Engineer: The target is a nuclear transport factor 2 family protein from Streptomyces: MKHIEDILRLQALVSRFARAVDTRDHEALTTIFTPDVTMELGADIRIDGREKLAGMLRDDLMWATTMHSMANVLAEPEGDGATVHANVTAVHVSRAGTGEHFDLGARYTFTAVRTDGSWQLSRIAIEPVWRTGDDQGMHED

The starting antibody Fv is: VH: EVQLVQSGAEVKKPGSSVKVSCKASGYTFTDYTMHWVRQAPGQGLEWIGEINPKKGKTKYNQKFKDRATLTVDKSTSTAYMELSSLRSEDTAVYYCAREFHWFPIVAFLVWGQGTLVTVSS VL: DIQMTQSPSSVSASVGDRVTITCKASQSVGNYLAWYQQKPGKSPKLLIYKHDVRRSGVPSRFSDSGSGTDFTLTISSLQPEDFATYFCQQLYSSPLTFGGGTKVEIK

Computed backbone of the complex, before any changes:
């Protein structure tokens, strides 16, 4: 019973993360993250700290909108810790008004911790797998 | 793992052309724009241009537009930069660099080792 | 073209000093700015992209700040291995342009 409840809450947490990113909801992001949360993109790039990460995710105005679809979500709670795996497709819609989009496929590994009955994300590790579409719209001619 | 390996140093005479190669490995070549940058001895960095390997679309710094040609060979995962009508001022180390783009991160993460091109009579 | 004006052109400092390098764009580049370190005889190496996003392995003593036209790279406590030339680069608009560089020398 408690194990199943933890699985459902962790699945919801990952869905809340995706929604908060796509709506640029800074308040939701700060409630979702531990103070020392990290985000890692492969072996090469990292961001440390809740305020920096939430600020970066809110302040990205490069795209008109985004949509992160979390699939094959596998939540593995163990005590007050958890690992959550997801396959993520992120659609990034161009501001040019042409209907163009840039898509990224990745494997996400989340680490979560439970404090006072609430789950928060402490680590987000992103392994890029594929991309499609035209990302050259990022710098103007 | 991800690597950009450039062709070796070249010595050229004024008025000739040079073609520098940049072989990519460890990633899907057509997924990322390739950039070319040069650095004259003791000087700063100067962007030459870029090529999208998927479509072959190029953009050039206007300074080089009439002399530089960027191409790719998808079958060998290799990018090329050709510079014609060489002058002594073109003596520089030439770098290829792969653009890294992931929401909202844009930077040149991976650089080739550089190719010294010396233009002298 | 967006001109990137970097200052100072060189700085001589002692181990442990705070070093500040500035980069000014001739027009807004939003947040699309990167900092590179280049050691003699080597390729440039990405350090930091906006808001202290770091290449893995870059020490926490490196940080950046600013947006729009005015950007700063800070080394909070200079170490001997930080002897290098530092460049900013705007990635907002073609032609992509670099600052003129700042050579950091350890006394």
């Amino acid at each position: 019973m408690k194990h199943i409840e933890d699985i459902l809450r962790l699945q919801a947490l990952v869905s809340r993360f995706a929604r908060a990113v796509d709506t640029r909801d800074h308040e939701a992001l700060t409630t979702i993250f531990t103070p020392d949360v990290t985000m890692e993109l492969g072996a090469d790039i990292r961001i440390d700290g809740r305020e920096k990460l939430a600020g970066m995710l809110r302040d990205d105005l490069m795209w008109a909108t985004t949509m992160h679809s979390m699939a094959n979500v596998l939540a593995e709670p163990e005590g007050d810790g958890a690992t959550v795996h997801a396959n993520v497709t992120a659609v990034h819609v161009s501001r040019a008004g042409t209907g163009e989009h840039f898509d990224l496929g990745a494997r996400y590994t989340f680490t979560a911790v439970r404090t006072d009955g609430s789950w928060q994300l402490s680590r987000i590790a992103i392994e890029p797998v594929w991309r499609t579409g035209d990302d050259q719209g990022m710098h103007e001619d | 793992e991800v690597q950009l390996v450039q062709s070796g140093a070249e010595v050229k005479k004024p008025g000739s052309s040079v073609k520098v190669s940049c072989k990519a490995s460890g990633y899907t070549f057509t997924d990322y724009t390739m950039h070319w940058v040069r650095q004259a001895p003791g000087q700063g960095l100067e962007w030459i241009g870029e090529i999208n390997p998927k479509k072959g679309k190029t953009k050039y710094n206007q300074k080089f537009k009439d002399r530089a040609t960027l191409t790719v060979d998808k079958s060998t995962s290799t990018a090329y930069m050709e510079l014609s009508s060489l002058r002594s001022e073109d003596t520089a180390v030439y770098y290829c660099a792969r653009e890294f783009h992931w929401f909202p991160i844009v930077a040149f993460l991976v650089w080739g080792q550089g190719t010294l091109v010396t233009v002298s009579s | 073209d967006i001109q990137m004006t970097q200052s100072p052109s060189s700085v001589s400092a002692s181990v442990g000093d705070r070093v500040t390098i500035t980069c000014k764009a001739s027009q807004s580049v939003g947040n699309y700015l990167a900092w590179y370190q280049q050691k003699p005889g080597k390729s440039p190496k990405l350090l930091i992209y906006k808001h202290d996003v770091r290449r893995s392995g870059v020490p926490s003593r490196f940080s950046d700040s600013g947006s729009g036209t005015d950007f700063t790279l800070t080394i909070s406590s200079l170490q001997p291995e930080d002897f290098a030339t530092y460049f900013c680069q705007q990635l907002y608009s073609s032609p992509l342009t670099f600052g003129g560089g700042t050579k950091v020398e350890i006394k």

How does it sit?

Analyst: The structures and binding effects here are computed, so however believable, they remain unmeasured. Numbering runs sequentially along the target, heavy chain (HC) and light chain (LC).

CDR-H3 lies against a largely hydrophobic surface, with HC H101 on target M62 and W63, and HC W102 on target L41, L104 and I126. On either side, backbones pair through hydrogen bonds: LC R54 and S56 with target R46 and D44, and LC Y92 and S94 with target E140. This design is our first template, the best so far, against which a variant is judged.

Engineer: What does HC H101F do?

Analyst: It is predicted to be tolerated, and the template stays. Phenylalanine keeps histidine's contacts with target M62, W63, F102 and M138 and adds target L104. The hydrogen bond to target R131 uses the binder's backbone, so it survives.

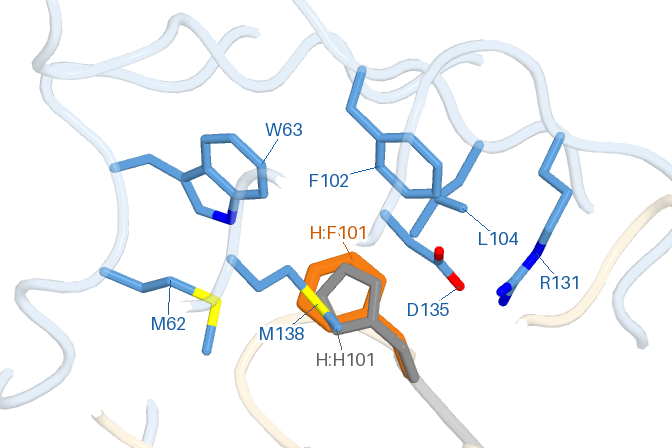
HC H101F near target M62, W63 and M138, with the old side chain gray, the new one orange and target residues blue. These views use one predicted model apiece and draw its polar contacts as dashes; the description keeps to bonds found in a majority of the models.

Engineer: And HC I51F + LC Y92W?

Analyst: Predicted binding is about the same, so neither is kept. HC position 51 has no stable contact with either side chain. LC W92 retains the backbone bond to target E140 but loses tyrosine's other contacts there, which suggests they are dispensable.

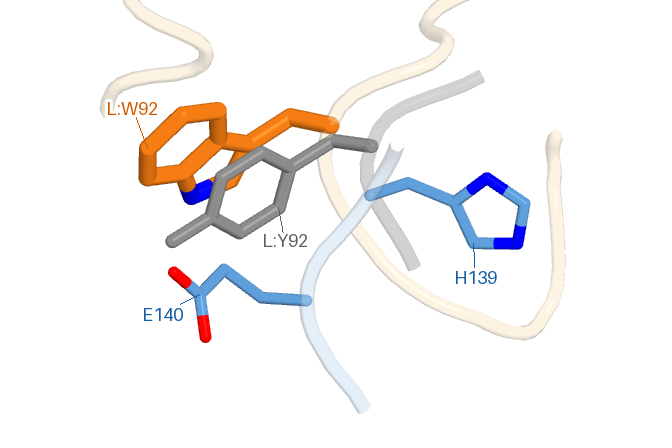
LC Y92W beside target H139 and E140.

Engineer: What about HC P104N + LC H51Y?

Analyst: The modelled interaction gets stronger, and this becomes the template. HC P104 rested on target M56 and D60; asparagine, which unlike proline can donate hydrogen bonds, engages the backbone of target M56 and D59. LC H51 only grazed target K52, whereas tyrosine lies against target G55, M56 and D59 and hydrogen-bonds to that aspartate. Both plausibly secure the same stretch, but their contributions can't be separated.

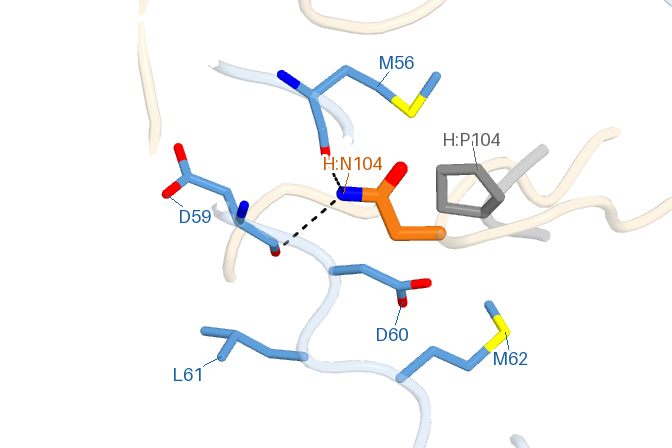
HC P104N with target M56, D59 and D60.

Engineer: How does HC V106L + LC S94T fare?

Analyst: The modelled interface holds level, and the template stands. HC L106 packs against target H139, which valine only brushed. LC T94 also reaches that histidine and preserves the backbone bond to target E140. The added packing brings no evident benefit.

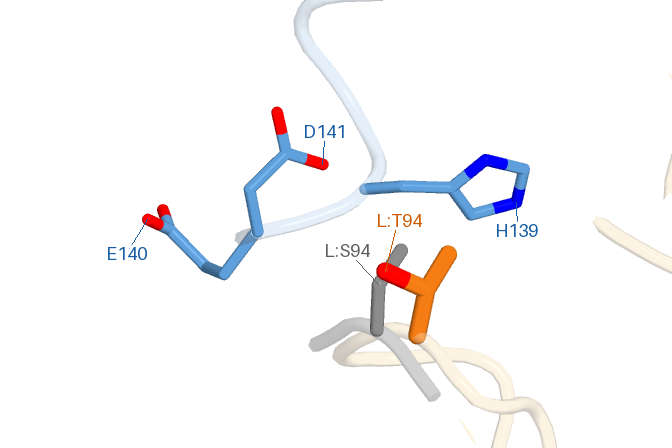
LC S94T near target H139, E140 and D141.

Engineer: And HC W102F + LC Y32R?

Analyst: This variant is predicted to bind more tightly, so both changes carry forward. The smaller ring at HC 102 keeps target L41 and I126, while HC F103 takes over contact with target M39. LC Y32 skimmed target L61 and M62; arginine, a long, flexible donor, bonds to the backbone of target M138. The gain could reflect repacking, that bond, or both.

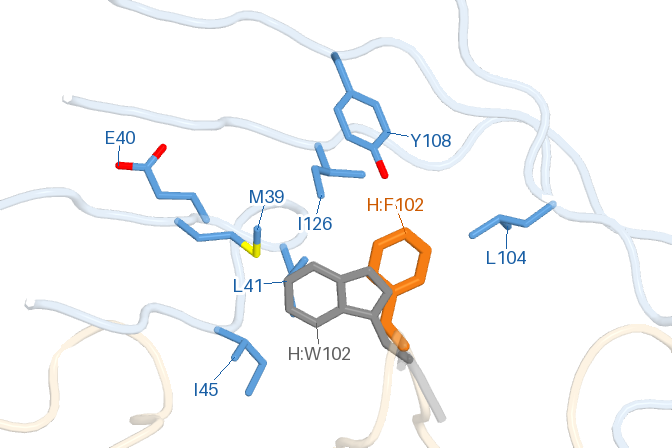
HC W102F among target M39, L41 and I126.

Engineer: What happens with HC K59Y + LC Y92K?

Analyst: The pair is predicted to be tolerated, without displacing the template. HC Y59 still touches target H139 but, being uncharged, loses the salt bridge to target D141. LC K92 gives up tyrosine's hold on target E140. New contacts from HC H101 to target M62 and R131 may compensate.

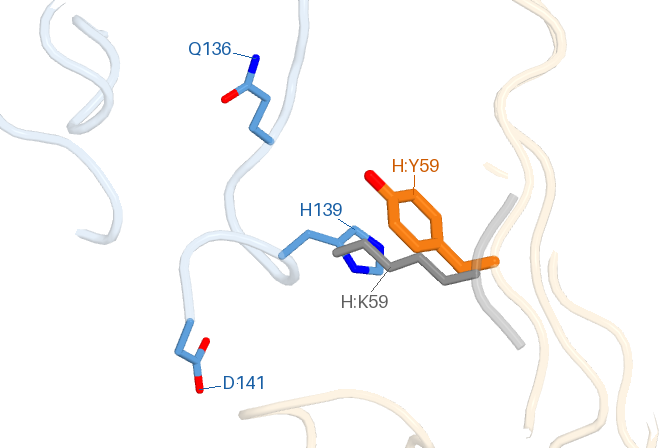
HC K59Y beside target H139 and D141.

Engineer: What about HC T33Y?

Analyst: Predicted binding hardly moves, so threonine stays. It had only glancing contact with target D135, while the larger tyrosine reaches target H139. Meanwhile LC R32 and Y92 lose their bonds to target M138 and E140, perhaps making an even trade.

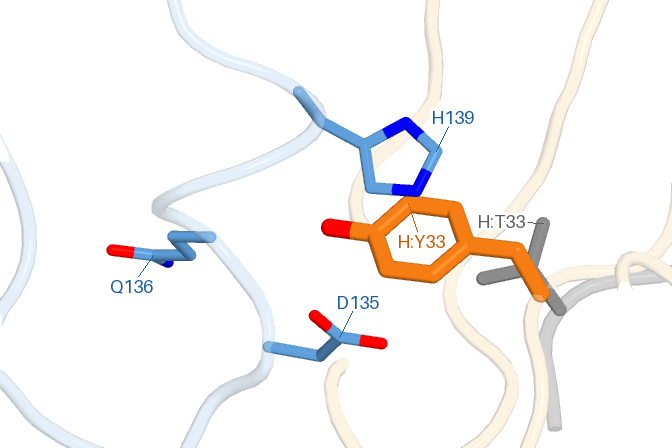
HC T33Y with target D135 and H139.

Engineer: And LC Y51N + LC V53W?

Analyst: The modelled interface deteriorates sharply, and both are dropped. The shorter LC N51 loses tyrosine's packing on target G55, M56 and D59, along with its hydrogen bond. LC V53 touched target I47; tryptophan also spreads over target M39, I45, R46 and M56, while HC I105 loses target M56. Losing the tyrosine, crowding by tryptophan, or both could be responsible.

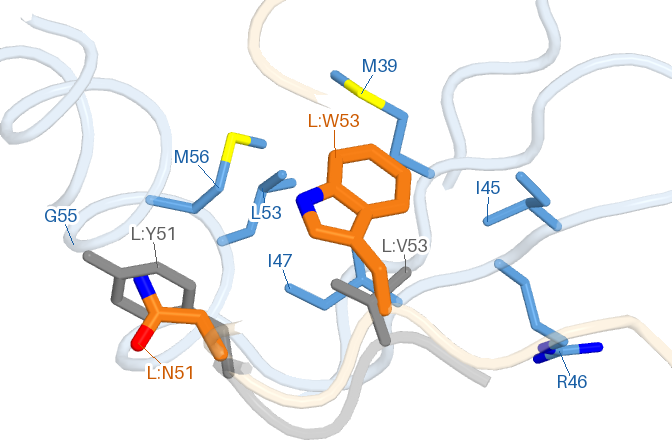
LC Y51N + LC V53W near target I45, I47, G55 and M56.

Engineer: What does LC V53S do?

Analyst: It is predicted to improve binding and joins the template. Serine gives up valine's packing on target I47 and only skims the strand from target I45 to I47. Elsewhere, HC F100 gains target D44 and HC H101 gains target M62. A small polar residue may let the loop settle beside that strand, though its own contacts don't explain the gain.

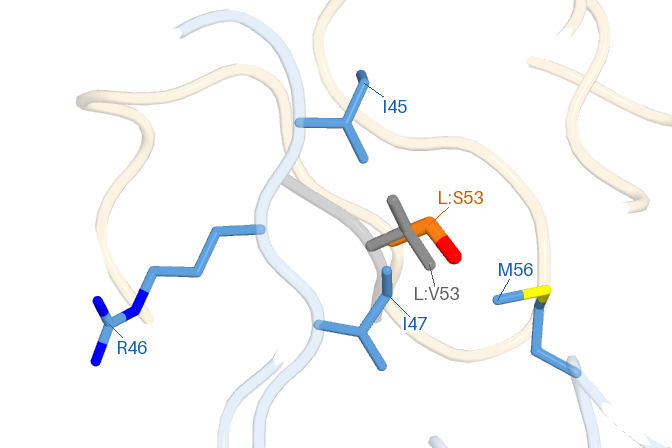
LC V53S beside target I45, R46 and I47.

Engineer: How about HC H101F + HC V106F?

Analyst: The modelled interaction is about as strong as before, so neither is adopted. HC F101 keeps target M62, W63 and M138, adding target F102 and a backbone bond to target R131. HC F106 adds target H139 to valine's contacts with the two methionines. There seems to be room for both rings, but no reward.

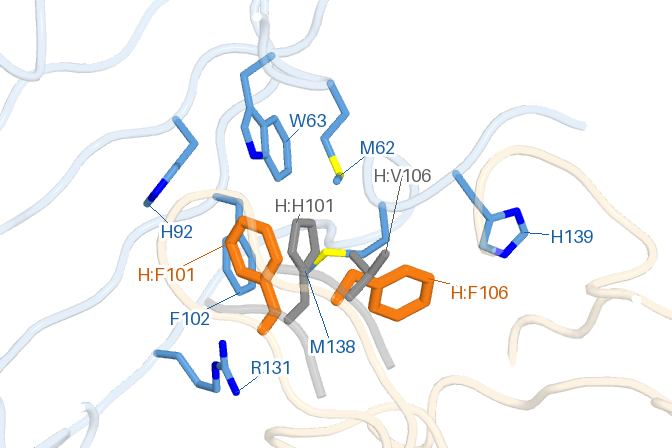
HC H101F + HC V106F among target M62, W63, M138 and H139.

Engineer: And HC D31Y + LC S53F?

Analyst: This is predicted to be strongly damaging, and the template is retained. HC Y31 stays on target R131 and adds a backbone bond, though it removes a negative charge near that arginine. LC F53 presses on target I45, R46 and I47, and the HC F100 and H101 contacts that arrived with serine vanish. That fits a penalty for bulk at LC 53, but the HC change may contribute.

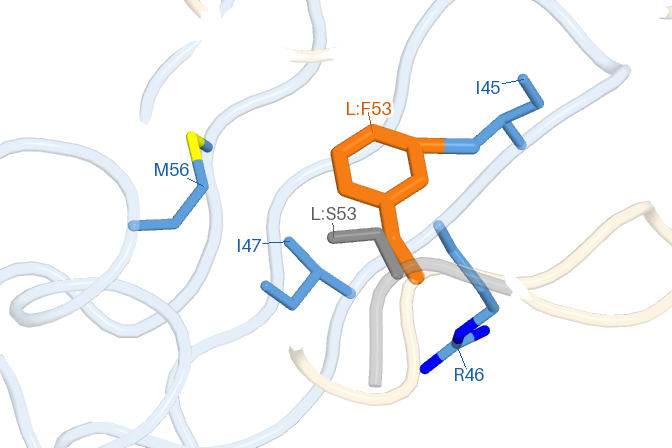
LC S53F with target I45, R46 and I47.

Engineer: What about HC H101F alone on this template?

Analyst: Again it is predicted to be neutral, and histidine remains. Phenylalanine holds target M62, W63 and M138 and picks up target F102 and the bond to target R131. Either ring apparently suits this patch.

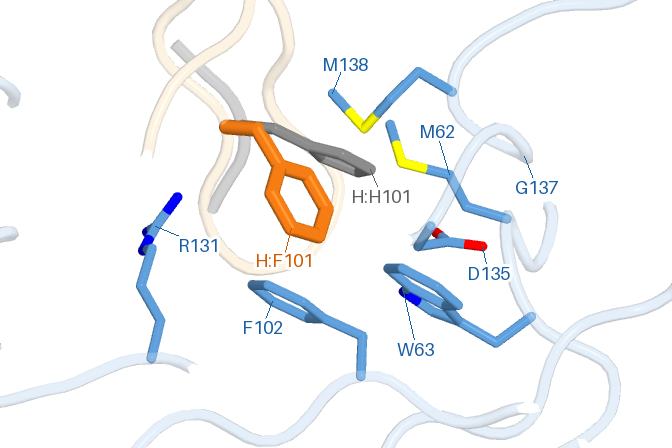
HC H101F near target M62, W63, F102 and M138.

Engineer: How does LC G30F + LC L96S do?

Analyst: The modelled interface neither improves nor deteriorates, leaving the template in place. LC F30 reaches target L61, where glycine had no lasting contact. LC 96 switches from target H139 to M138, and HC E50 loses its bond to target H139. Gains and losses may cancel.

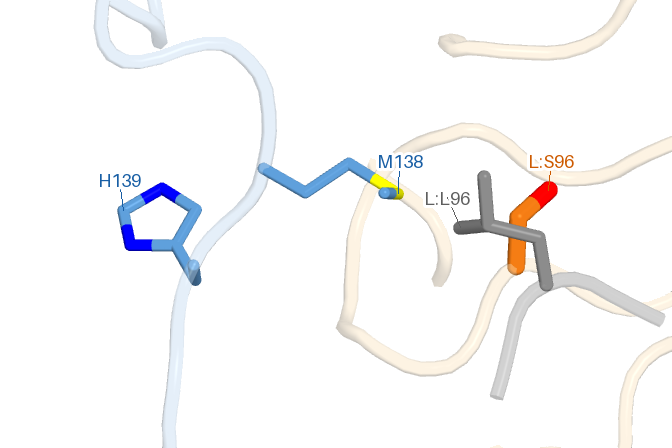
LC L96S beside target M138 and H139.

Engineer: And HC E50S + LC L96H?

Analyst: They are predicted to be tolerated together, but aren't carried forward. The short HC S50 loses glutamate's hydrogen bond to target H139, and LC H96 lies on target M138 instead of H139. HC K59 gains a bond to the target H139 backbone, so this segment seems to accept several arrangements.

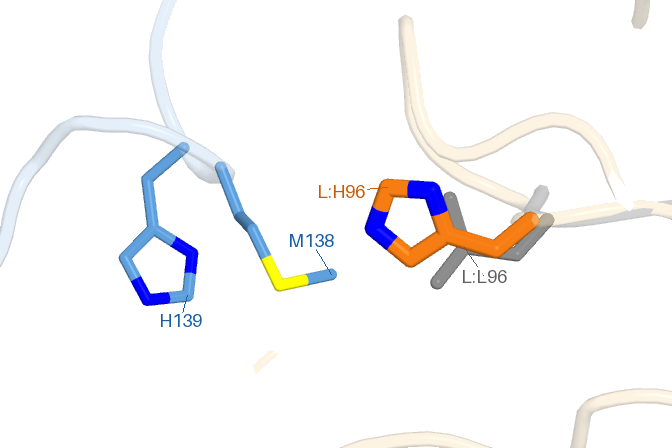
LC L96H with target M138 and H139.

Engineer: What happens with LC R55S + LC L91Y?

Analyst: The variant is predicted to bind far more weakly and is discarded. Before and after, LC 55 only grazes target D44, and LC 91 target M138 and H139, so direct contacts don't explain it. HC F100 loses target D44 and HC F103 loses target L41, hinting that one or both original residues support CDR-H3.

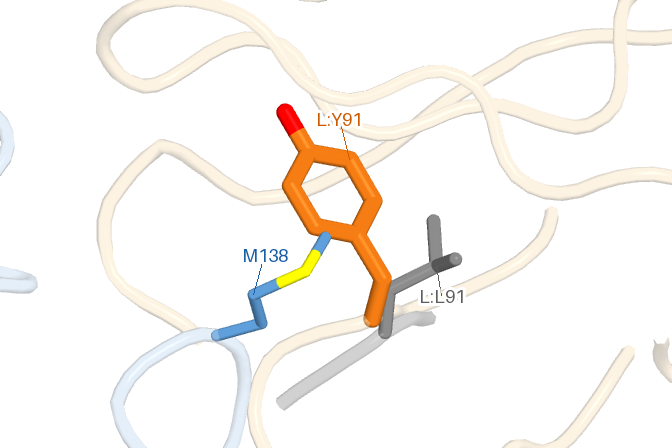
LC L91Y near target M138.

Engineer: What about LC S93Y + LC S94Y?

Analyst: Predicted binding is similar, so the serines stay. LC Y93 still rests on target E140, while LC Y94 keeps its backbone bond there and adds packing on target H139 and D141. HC E50 and K59 lose their contacts with target H139, possibly offsetting that.

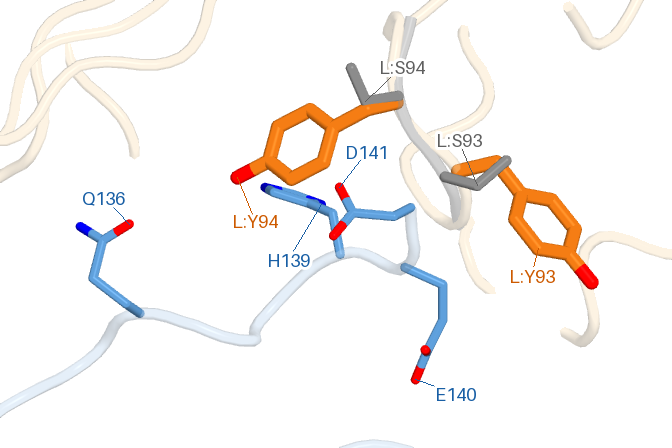
LC S93Y + LC S94Y beside target H139, E140 and D141.

Engineer: And HC N52G?

Analyst: The modelled interaction is essentially unchanged, and the template stands. Asparagine and glycine both make only marginal contact with target D134, so there is probably little to lose.

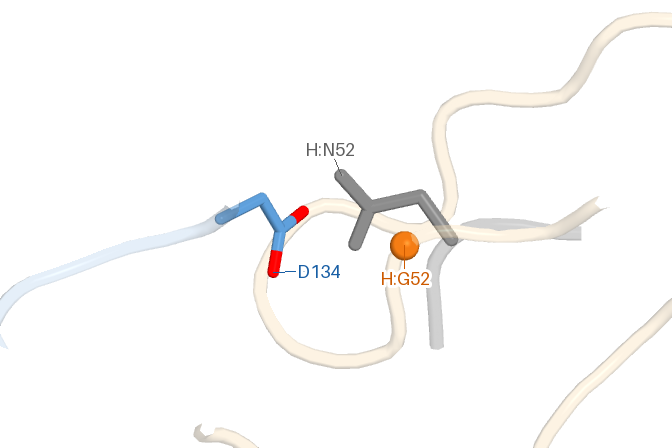
HC N52G near target D134.

Engineer: Which design comes out best overall?

Analyst: The one carrying HC W102F + HC P104N + LC Y32R + LC H51Y + LC V53S, which is predicted to bind far more tightly than the start: VH: EVQLVQSGAEVKKPGSSVKVSCKASGYTFTDYTMHWVRQAPGQGLEWIGEINPKKGKTKYNQKFKDRATLTVDKSTSTAYMELSSLRSEDTAVYYCAREFHFFNIVAFLVWGQGTLVTVSS VL: DIQMTQSPSSVSASVGDRVTITCKASQSVGNRLAWYQQKPGKSPKLLIYKYDSRRSGVPSRFSDSGSGTDFTLTISSLQPEDFATYFCQQLYSSPLTFGGGTKVEIK

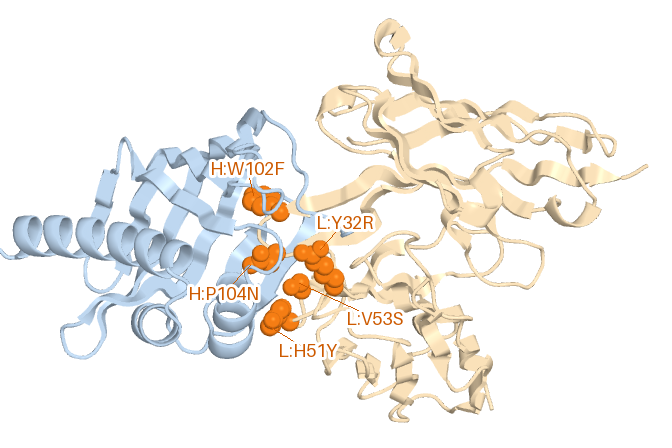
The whole final complex, with the target pale blue, the binder pale orange and side chains that differ from the start as orange spheres.

Engineer: So what does this target want from a binder?

Analyst: The predictions favor an aromatic, hydrophobic CDR-H3 center. HC F100, F102, F103 and I105 together cover target M39, L41, I45, M56 and I126, while histidine or phenylalanine at HC 101 meets target M62 and W63.

Around that center they favor hydrogen-bonding side chains: HC N104 and the aromatic LC Y51 at target M56 and D59, and LC R32 at the backbone of target L61 and M138. Each arrived in a pair, so individual credit is uncertain. The clearest single preference is serine over valine at LC 53, beside the backbone pairing of LC R54 and S56 with target R46 and D44.

The predictions argue against large aromatics at LC 53, giving up LC Y51, and replacing LC R55 and L91 together, though those warnings also come from paired changes. Extra bulk around target H139 and E140 is generally tolerated, but brings no predicted gain in binding.